The target is a bacterial four-helix bundle protein, and the binder is a helical minibinder of 91 residues.

Target sequence: MKDHKELDVWKNSIDLVTEIYRLSASFPREEVYGLTGQMRRAAVSIPSNIAEGAARNTSKEFVQFLFIALGSAAELETQLIIAERLGFGDNHTETAHRVLAIKQMLNGLIRHYRTKGNANV

Starting binder sequence: MTALEKALDLIRVILERGEITKEEFDELVRLLKEYKKENGNDFYGLFKAVLEVIKENPDREKGMYLLQGVLSIFFGEDEDEVFEFMKKFLQ

Folding the sequences together gives this model.
């Protein structure tokens, strides 16, 4: 990571992965390849794409990966709603707030690097 | 070599070959338990290290499934279920 803001969103997204594993551990066994697997995949994709983008050489490439991470966060947000409606897991409100905070941090980074996006500075 | 370094080497071999044997899975479980015993809750370090190995391999989808399996092992989930998950998605 290049600076503390990028590191902060990455660490927060890693903490979210931990929470999704804890939350989905109680899901019905039938969901291992369904909702459980899909939520865990979406969750791990967030920090993975932040790290991938941060390792790239240009702001344009970083923004591409940040958009992918944002998409995974939006997917996870929907899956949390579904899990809650099905009665799976717990702590849904707090977890949804974590996802929202990460989405806001990702949007902030995207805006920042888009204004730098064509800069040969 | 540390337990983490041995686990990463094994992960690299599994990804390059595109499949996991029961023997490799059992060894991975042993190494991750040893890592956890030696390092406690260094979850950030584990996640970062596994991601770096995954980035070396062009098949990022298999790499992400492997990461999911590693995390399931680390969090102490049912080993038979984790092995079947990894076997299914790495092939």
């Amino acid at each position: 990571m290049k600076d503390h803001k990028e590191l902060d969103v990455w660490k927060n997204s890693i903490d979210l992965v931990t929470e999704i594993y804890r939350l989905s551990a109680s899901f019905p066994r039938e969901e291992v390849y369904g909702l459980t697997g899909q939520m865990r995949r979406a969750a791990v994709s967030i920090p993975s794409n932040i790290a991938e983008g941060a390792a790239r050489n240009t702001s344009k490439e970083f923004v591409q990966f940040l958009f992918i991470a944002l998409g995974s966060a939006a997917e996870l947000e929907t899956q949390l709603i579904i899990a809650e409606r099905l009665g799976f897991g717990d702590n849904h409100t707090e977890t949804a707030h974590r996802v929202l905070a990460i989405k806001q941090m990702l949007n902030g980074l995207i805006r920042h690097y888009r204004t730098k996006g064509n800069a040969n500075v | 070599m540390t337990a983490l370094e041995k686990a990463l080497d094994l992960i690299r071999v599994i990804l390059e070959r595109g499949e996991i044997t029961k023997e490799e899975f059992d060894e991975l479980v042993r190494l991750l338990k040893e890592y956890k015993k030696e390092n406690g809750n260094d979850f950030y370090g584990l996640f970062k290290a596994v991601l770096e190995v995954i980035k070396e391999n062009p098949d990022r989808e298999k790499g992400m499934y492997l990461l999911q399996g590693v995390l399931s092992i680390f969090f102490g989930e049912d080993e038979d279920e984790v092995f079947e998950f990894m076997k299914k998605f790495l092939q």

The site runs across the target's helices. It includes nonpolar and aromatic residues (W10, I14, V17, Y21, V44 and P47), the small polar S48, charged residues (K11, D15, R29, R40, R41 and E52), and Y33 on a loop.

All structures and outcomes here are computed predictions, not measurements, and real binding may differ. Each mutant is made from the running best, initially the starting design, and compared with it. Substitutions always refer to the binder.

## M64S/E77D

The binder's M64, in helix 4, rests against target V44 and S48, while its loop residue E77 forms a salt bridge with target R40. What's the binding verdict on M64S/E77D?

Unfavorable: predicted binding is weaker. D77 keeps the salt bridge and binder D78 gains one with target R29, but S64 only grazes target R41. Losing methionine's nonpolar bulk is a likely cost, though the two substitutions are not tested separately.

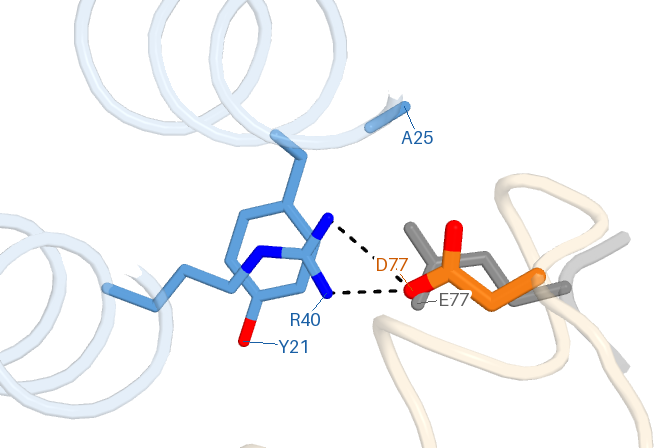
E77D is shown with the old side chain in gray, the new one in orange, and target Y21, A25 and R40 in blue. Throughout, dashed lines are the polar contacts of just the one model drawn; the text counts only contacts that most of the models share.

## F47V

In binder helix 3, F47 lies against target I14, V44 and P47. Does F47V damage binding?

It does; modelled binding suffers. V47 reaches only I14, and a hydrogen bond from binder Y65 to target R41 disappears. Valine is still hydrophobic, but it is probably too short to span this patch as the ring does.

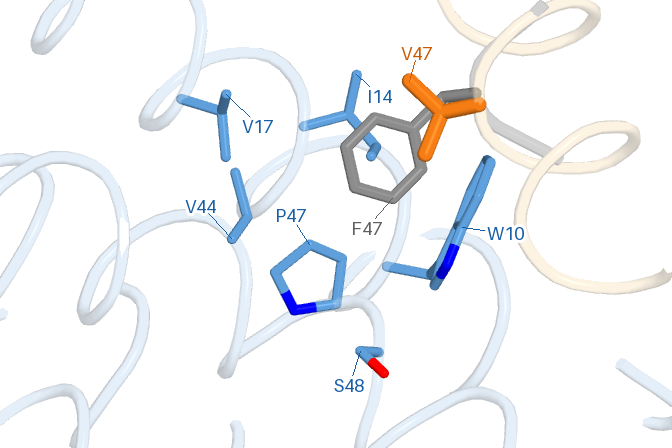
F47V is shown with target residues including I14, V44 and P47.

## R60N

R60, in binder helix 4, forms a salt bridge with target E52. Is binding lower or higher after R60N?

Lower, by prediction. N60 makes no lasting contact with the target, and binder Y65 loses its hydrogen bond to target R41. Binder K55 pairs with E52 instead, but apparently cannot make up for the long, positively charged arginine.

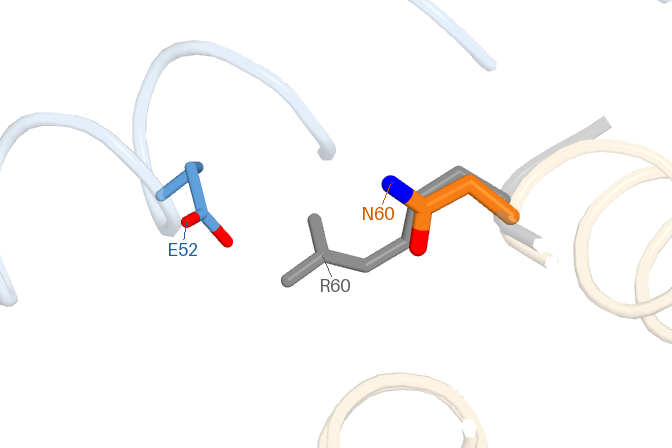
R60N is shown with target E52.

## M64E/L71K

In binder helix 4, M64 touches target V44 and S48, and L71 leans on target Y21. Where does M64E/L71K stand relative to the running best?

Far behind in predicted binding. The mutant cannot be placed reliably on the target, so its contacts are unknown. Burying charges where nonpolar side chains sat is probably costly, although neither substitution can be blamed alone.

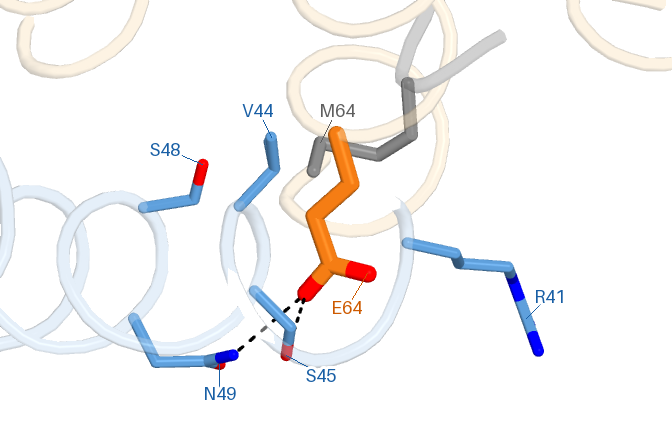
M64E is shown with target residues including R41, V44 and S48.

## K55M

K55, in binder helix 3, only brushes target A51, E52 and A55. Is K55M a gain, a loss or neutral for binding?

A predicted gain, and this mutant becomes the running best. M55 settles against E52. An uncharged, flexible side chain may suit the carbon stem of this glutamate, whose charge already has a partner in binder R60.

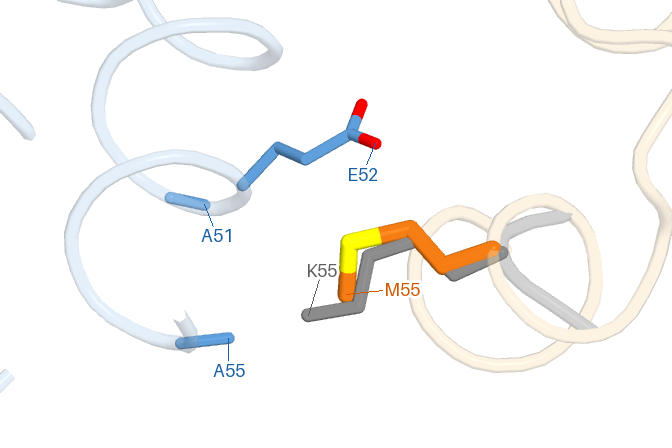
K55M is shown with target A51, E52 and A55.

## K48E/S72E

K48, in binder helix 3, lies against target W10, while S72, in helix 4, scarcely meets target Y21 and R40. What's the verdict on K48E/S72E?

Strongly unfavorable: computed binding is much weaker. E72 gains contact with Y21 and a salt bridge to R40, but E48 nearly lets go of W10. Binder Y44, M64 and E81 also lose packing against target D15, R41 and R29, respectively. Either substitution could be responsible, and a new salt bridge evidently does not guarantee an improvement.

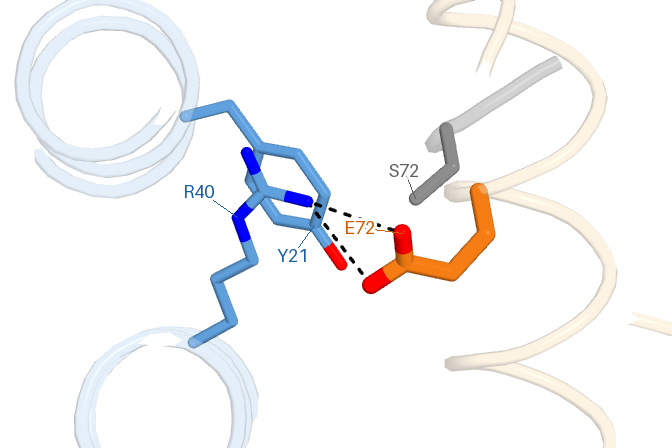
S72E is shown with target Y21 and R40.

## E61D

E61, in binder helix 4, makes only glancing contact with target R41. Does shortening it through E61D harm binding?

It doesn't; predicted binding is stable. D61 forms a salt bridge with R41, perhaps worth little because water competes for both charges. The substitution is not carried forward.

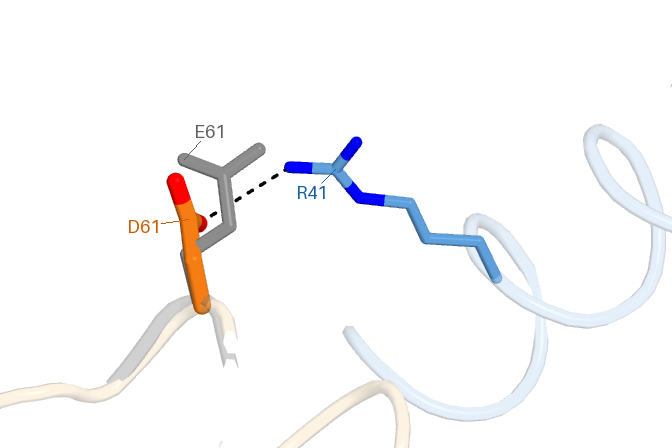
E61D is shown with target R41.

## E77R/F89Y

The binder's loop residue E77 pairs with target R40, and F89, in helix 5, touches target Y33. Does binding go down or up after E77R/F89Y?

Far down in the prediction, which offers no trustworthy arrangement of the complex. Reversing the charge beside R40 plausibly turns attraction into repulsion, but the added hydroxyl at position 89 may also contribute.

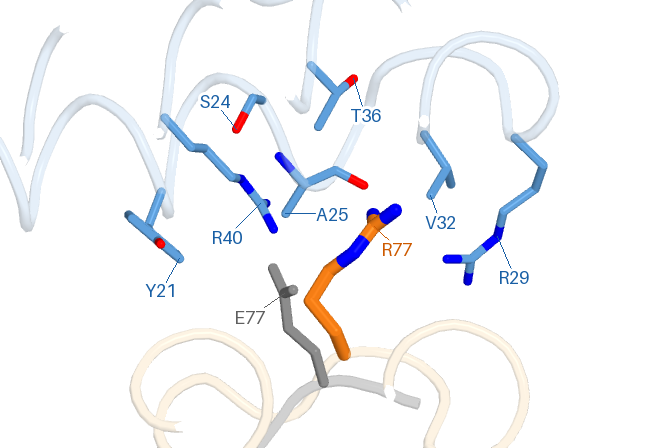
E77R is shown with target residues including Y21, R29 and R40.

## F75Y

F75, in binder helix 4, sits against target T18 and Y21, and F75Y adds a hydroxyl to its ring. Where does this mutant stand against the running best?

Far behind in modelled binding. Y75 touches the same residues, while binder Y44 and M64 lose packing against target D15 and R41. The hydroxyl may be crowded or lack a partner, but the contacts do not explain so large a drop.

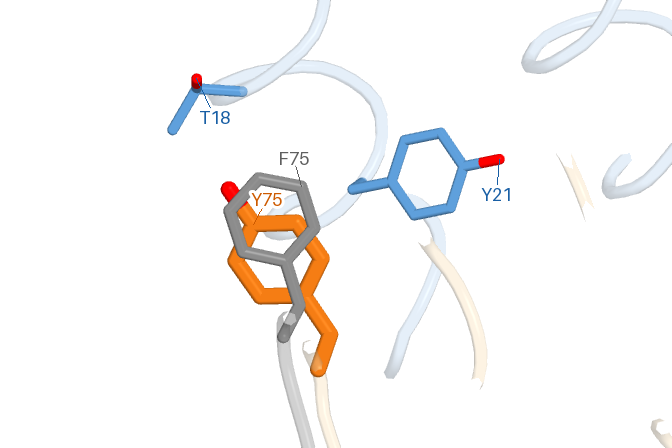
F75Y is shown with target T18 and Y21.

## L71M

L71, in binder helix 4, rests on target Y21. Would you call L71M a gain, a loss or neutral?

A large predicted loss. M71 still meets Y21, binder F43 picks up target T18, and binder M64 loses target R41. These shifts give no clear explanation. Since both side chains are nonpolar, the position seems sensitive to shape, perhaps preferring a compact, branched residue.

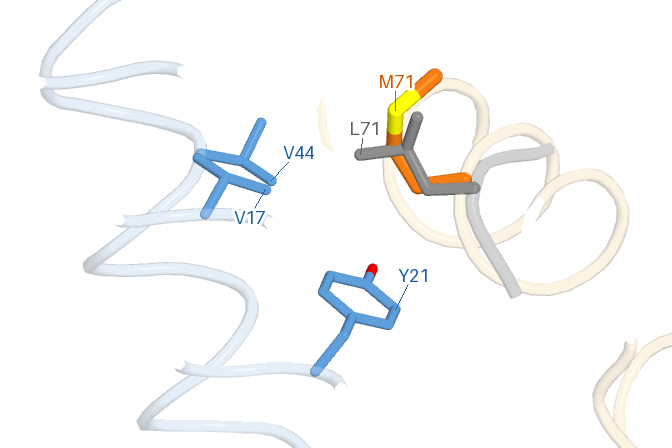
L71M is shown with target V17, Y21 and V44.

## Y44K

Y44, in binder helix 3, nestles among target W10, K11, I14 and D15, and hydrogen-bonds to D15. What's the binding verdict on Y44K?

Very unfavorable: binding is expected to be much weaker. K44 keeps I14 and forms a salt bridge with D15, but gives up W10 and K11. Elsewhere, binder F43 gains target V17 and binder M64 loses target R41. A charge pair apparently cannot replace the broad surface of the ring.

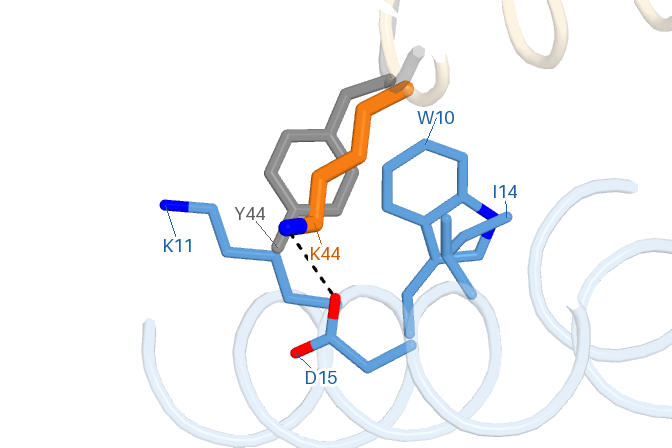
Y44K is shown with target W10, K11, I14 and D15.

## F47Y/L67M

F47, in binder helix 3, covers target I14, V44 and P47, and L67, in helix 4, also touches V44. Does F47Y/L67M damage binding?

It doesn't; computed binding holds steady, and the running best is unchanged. Y47 retains I14 and P47 and hydrogen-bonds to the backbone of V44, while M67 stays against V44. Keeping a ring at position 47 may preserve the reach that valine lacks. Binder M64 loses target R41 here too, so that loss alone is unlikely to explain the earlier drops.

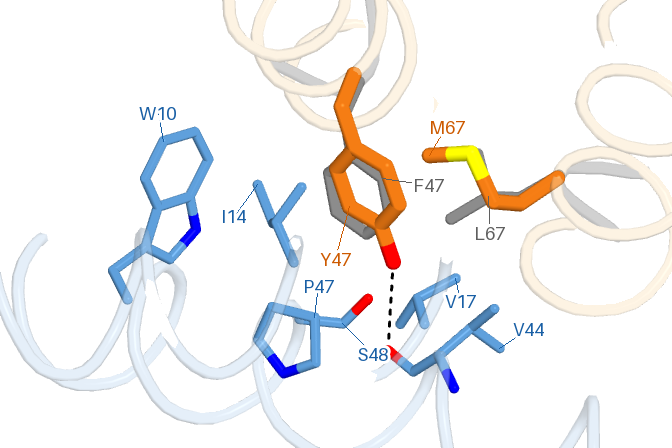
F47Y/L67M is shown with target residues including I14, V44 and P47.

## E81Q

E81, in binder helix 5, lies alongside target R29 and forms a salt bridge with it. Is binding lower or higher after E81Q?

Neither; the prediction is essentially the same, and E81 stays. Q81 remains against R29, hydrogen-bonds to it, and also touches target V32. These contacts may offset the missing charge.

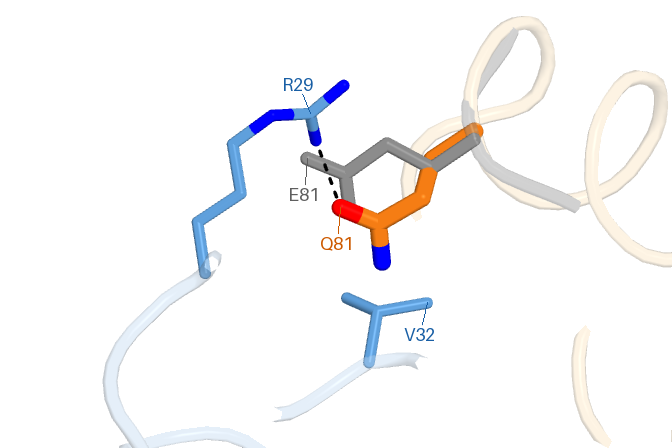
E81Q is shown with target R29 and V32.

## Q68Y

Q68, in binder helix 4, hydrogen-bonds through its backbone to target Y21. It also bonds to the backbone of target G37 and lies against target R41. How does Q68Y compare with the running best?

It falls far behind in predicted binding, with no dependable placement on the target. A bulky, rigid tyrosine probably cannot fit where glutamine reaches in toward G37, or reproduce its hydrogen bonding.

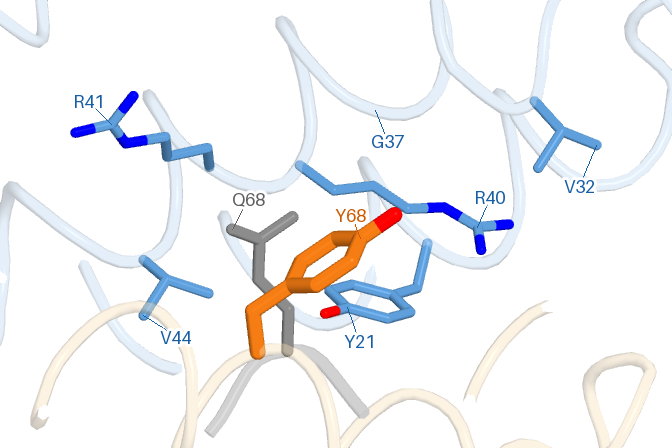
Q68Y is shown with target residues including Y21, G37 and R41.

## L51F

L51, in binder helix 3, contacts target S48. Does L51F count as a gain, a loss or neutral?

A loss in modelled binding. F51 keeps S48 and extends to target A51 and E52, while binder F43 gains target T18 and binder M64 loses target R41. Although the ring touches more of the target, its bulk may nudge the helices into a poorer fit.

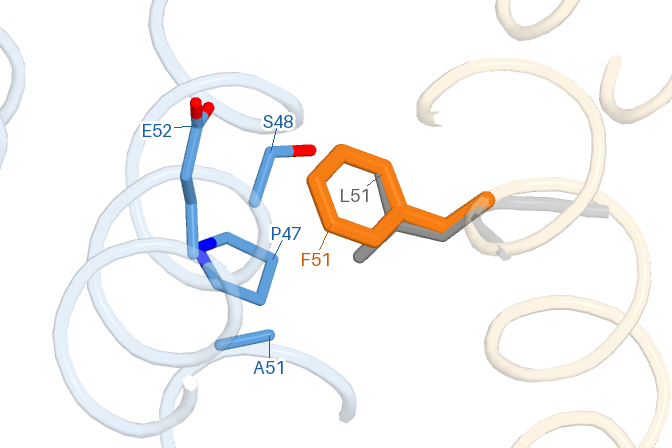
L51F is shown with target P47, S48, A51 and E52.

## L71F/S72E

In binder helix 4, L71 leans on target Y21, and its neighbor S72 just skims target Y21 and R40. What's the verdict on L71F/S72E?

Strongly unfavorable: predicted binding is much weaker, and the binder's position is too uncertain to read contacts. Phenylalanine may overfill position 71. However, S72E also appears in an earlier mutant that fares badly, so the blame cannot be assigned.

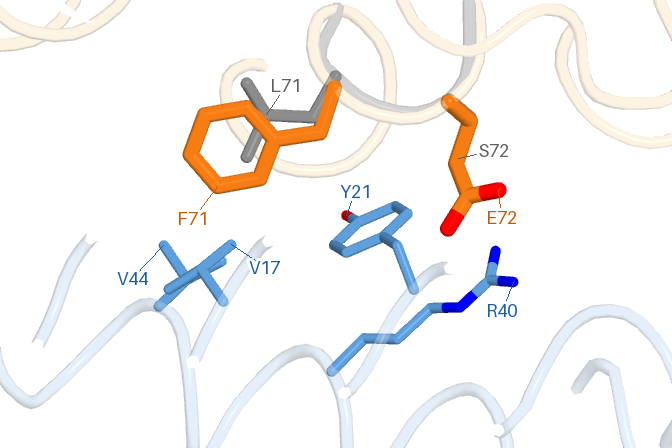
L71F/S72E is laid onto the earlier design's pose, with target V17, Y21, R40 and V44.

## F85W

F85, in binder helix 5, rests against Y33 in the target's loop. Does F85W hurt binding?

It doesn't; predicted binding improves, and F85W joins K55M in the running best. W85 still meets Y33, while binder E81 loses its packing against target R29. No new partner explains the gain, but the larger ring system may cover Y33 more fully.

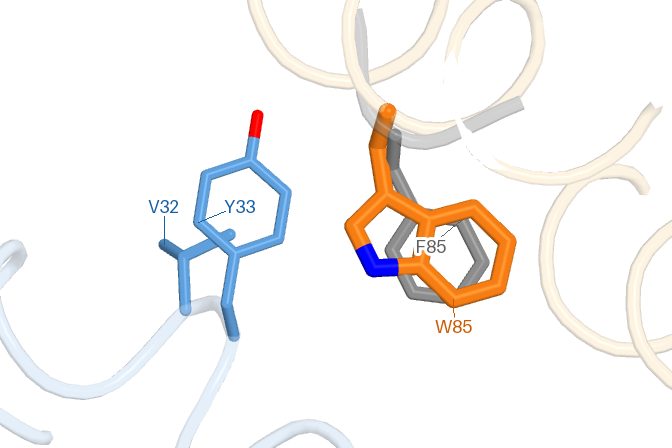
F85W is shown with target V32 and Y33.

## K48L

K48, in binder helix 3, lies against target W10. Is binding lower or higher after K48L?

Much lower, as computed. L48 leaves W10 for target H4 and K5. Binder Y44 and M64 lose target K11 and R41, while binder F43 and R60 gain packing against target T18 and E52. Lysine's long chain and positive tip may suit the tryptophan ring, which would also fit the poor result for K48E/S72E.

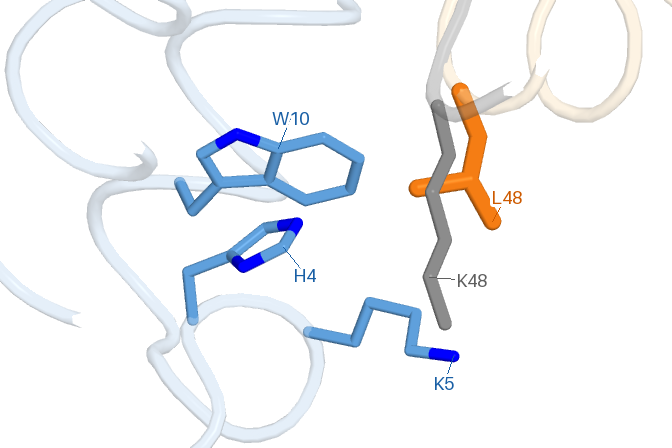
K48L is shown with target H4, K5 and W10.

## L51N/L71I

L51, in binder helix 3, touches target S48, and L71, in helix 4, touches target Y21. Where does L51N/L71I stand relative to the running best?

Ahead in predicted binding, so both substitutions are kept. N51 stays against S48 and adds a hydrogen bond to it, while I71 reaches target V17 and V44 as well as Y21. A modest polar residue plausibly suits the serine, and isoleucine's branching may fit where methionine's straight chain does not. Neither substitution can be credited alone.

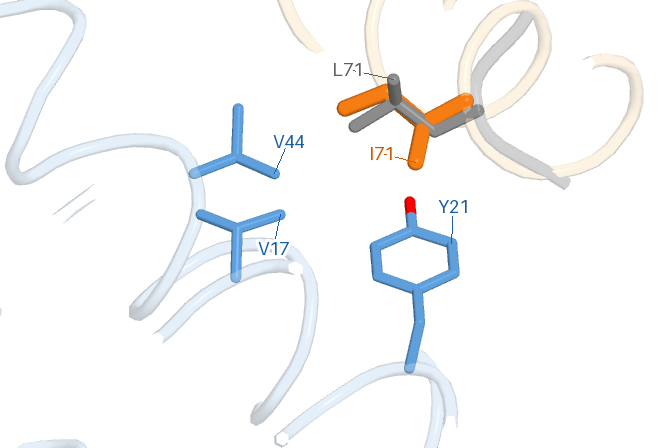
L71I is shown with target V17, Y21 and V44.

## What the target wants

The best design overall carries L51N/K55M/L71I/F85W. It is predicted to bind far better than the starting design, and its interface is modelled with confidence.

Final binder sequence: MTALEKALDLIRVILERGEITKEEFDELVRLLKEYKKENGNDFYGLFKAVNEVIMENPDREKGMYLLQGVISIFFGEDEDEVFEWMKKFLQ

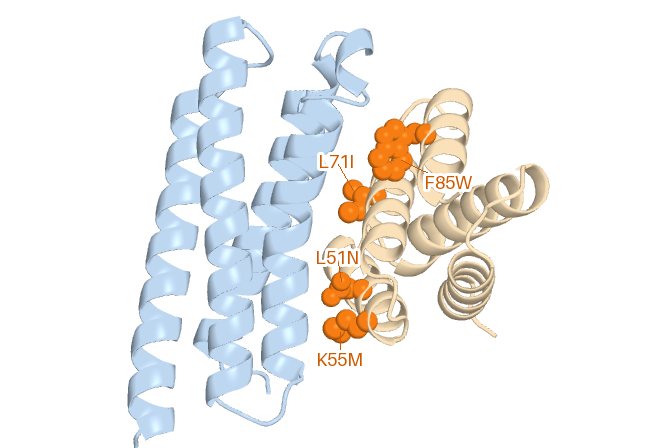
The whole final complex is shown with the target in pale blue, the binder in pale orange, and the side chains changed by L51N/K55M/L71I/F85W as orange spheres.

In binder helix 3, the predictions favor aromatic rings: tyrosine at 44 for target W10, K11, I14 and D15, and a ring at 47 spanning target I14, V44 and P47. They also favor lysine at 48 against target W10 and methionine at 55 against target E52. Asparagine at 51, bonding to target S48, is favored together with isoleucine at 71 in helix 4, which meets target V17, Y21 and V44.

Elsewhere, the favored binder keeps arginine at 60 for target E52, methionine at 64 over target V44 and S48, glutamine at 68 for the target's G37 backbone, and phenylalanine at 75 on target T18 and Y21. An acidic residue at 77 faces target R40, and tryptophan at 85 covers target Y33. Binder positions 61 and 81 tolerate the conservative changes tried.

The predictions argue against removing the binder's rings at 44 or 47, placing rings at 51 or 68, or using leucine at 48, asparagine at 60, methionine at 71 or tyrosine at 75. On evidence from paired substitutions only, they also discourage new charges at 64, 71 and 72 and reversed charges at 48 and 77. Overall, they favor side chains that match the local shape of the target over those that merely add a contact or a salt bridge.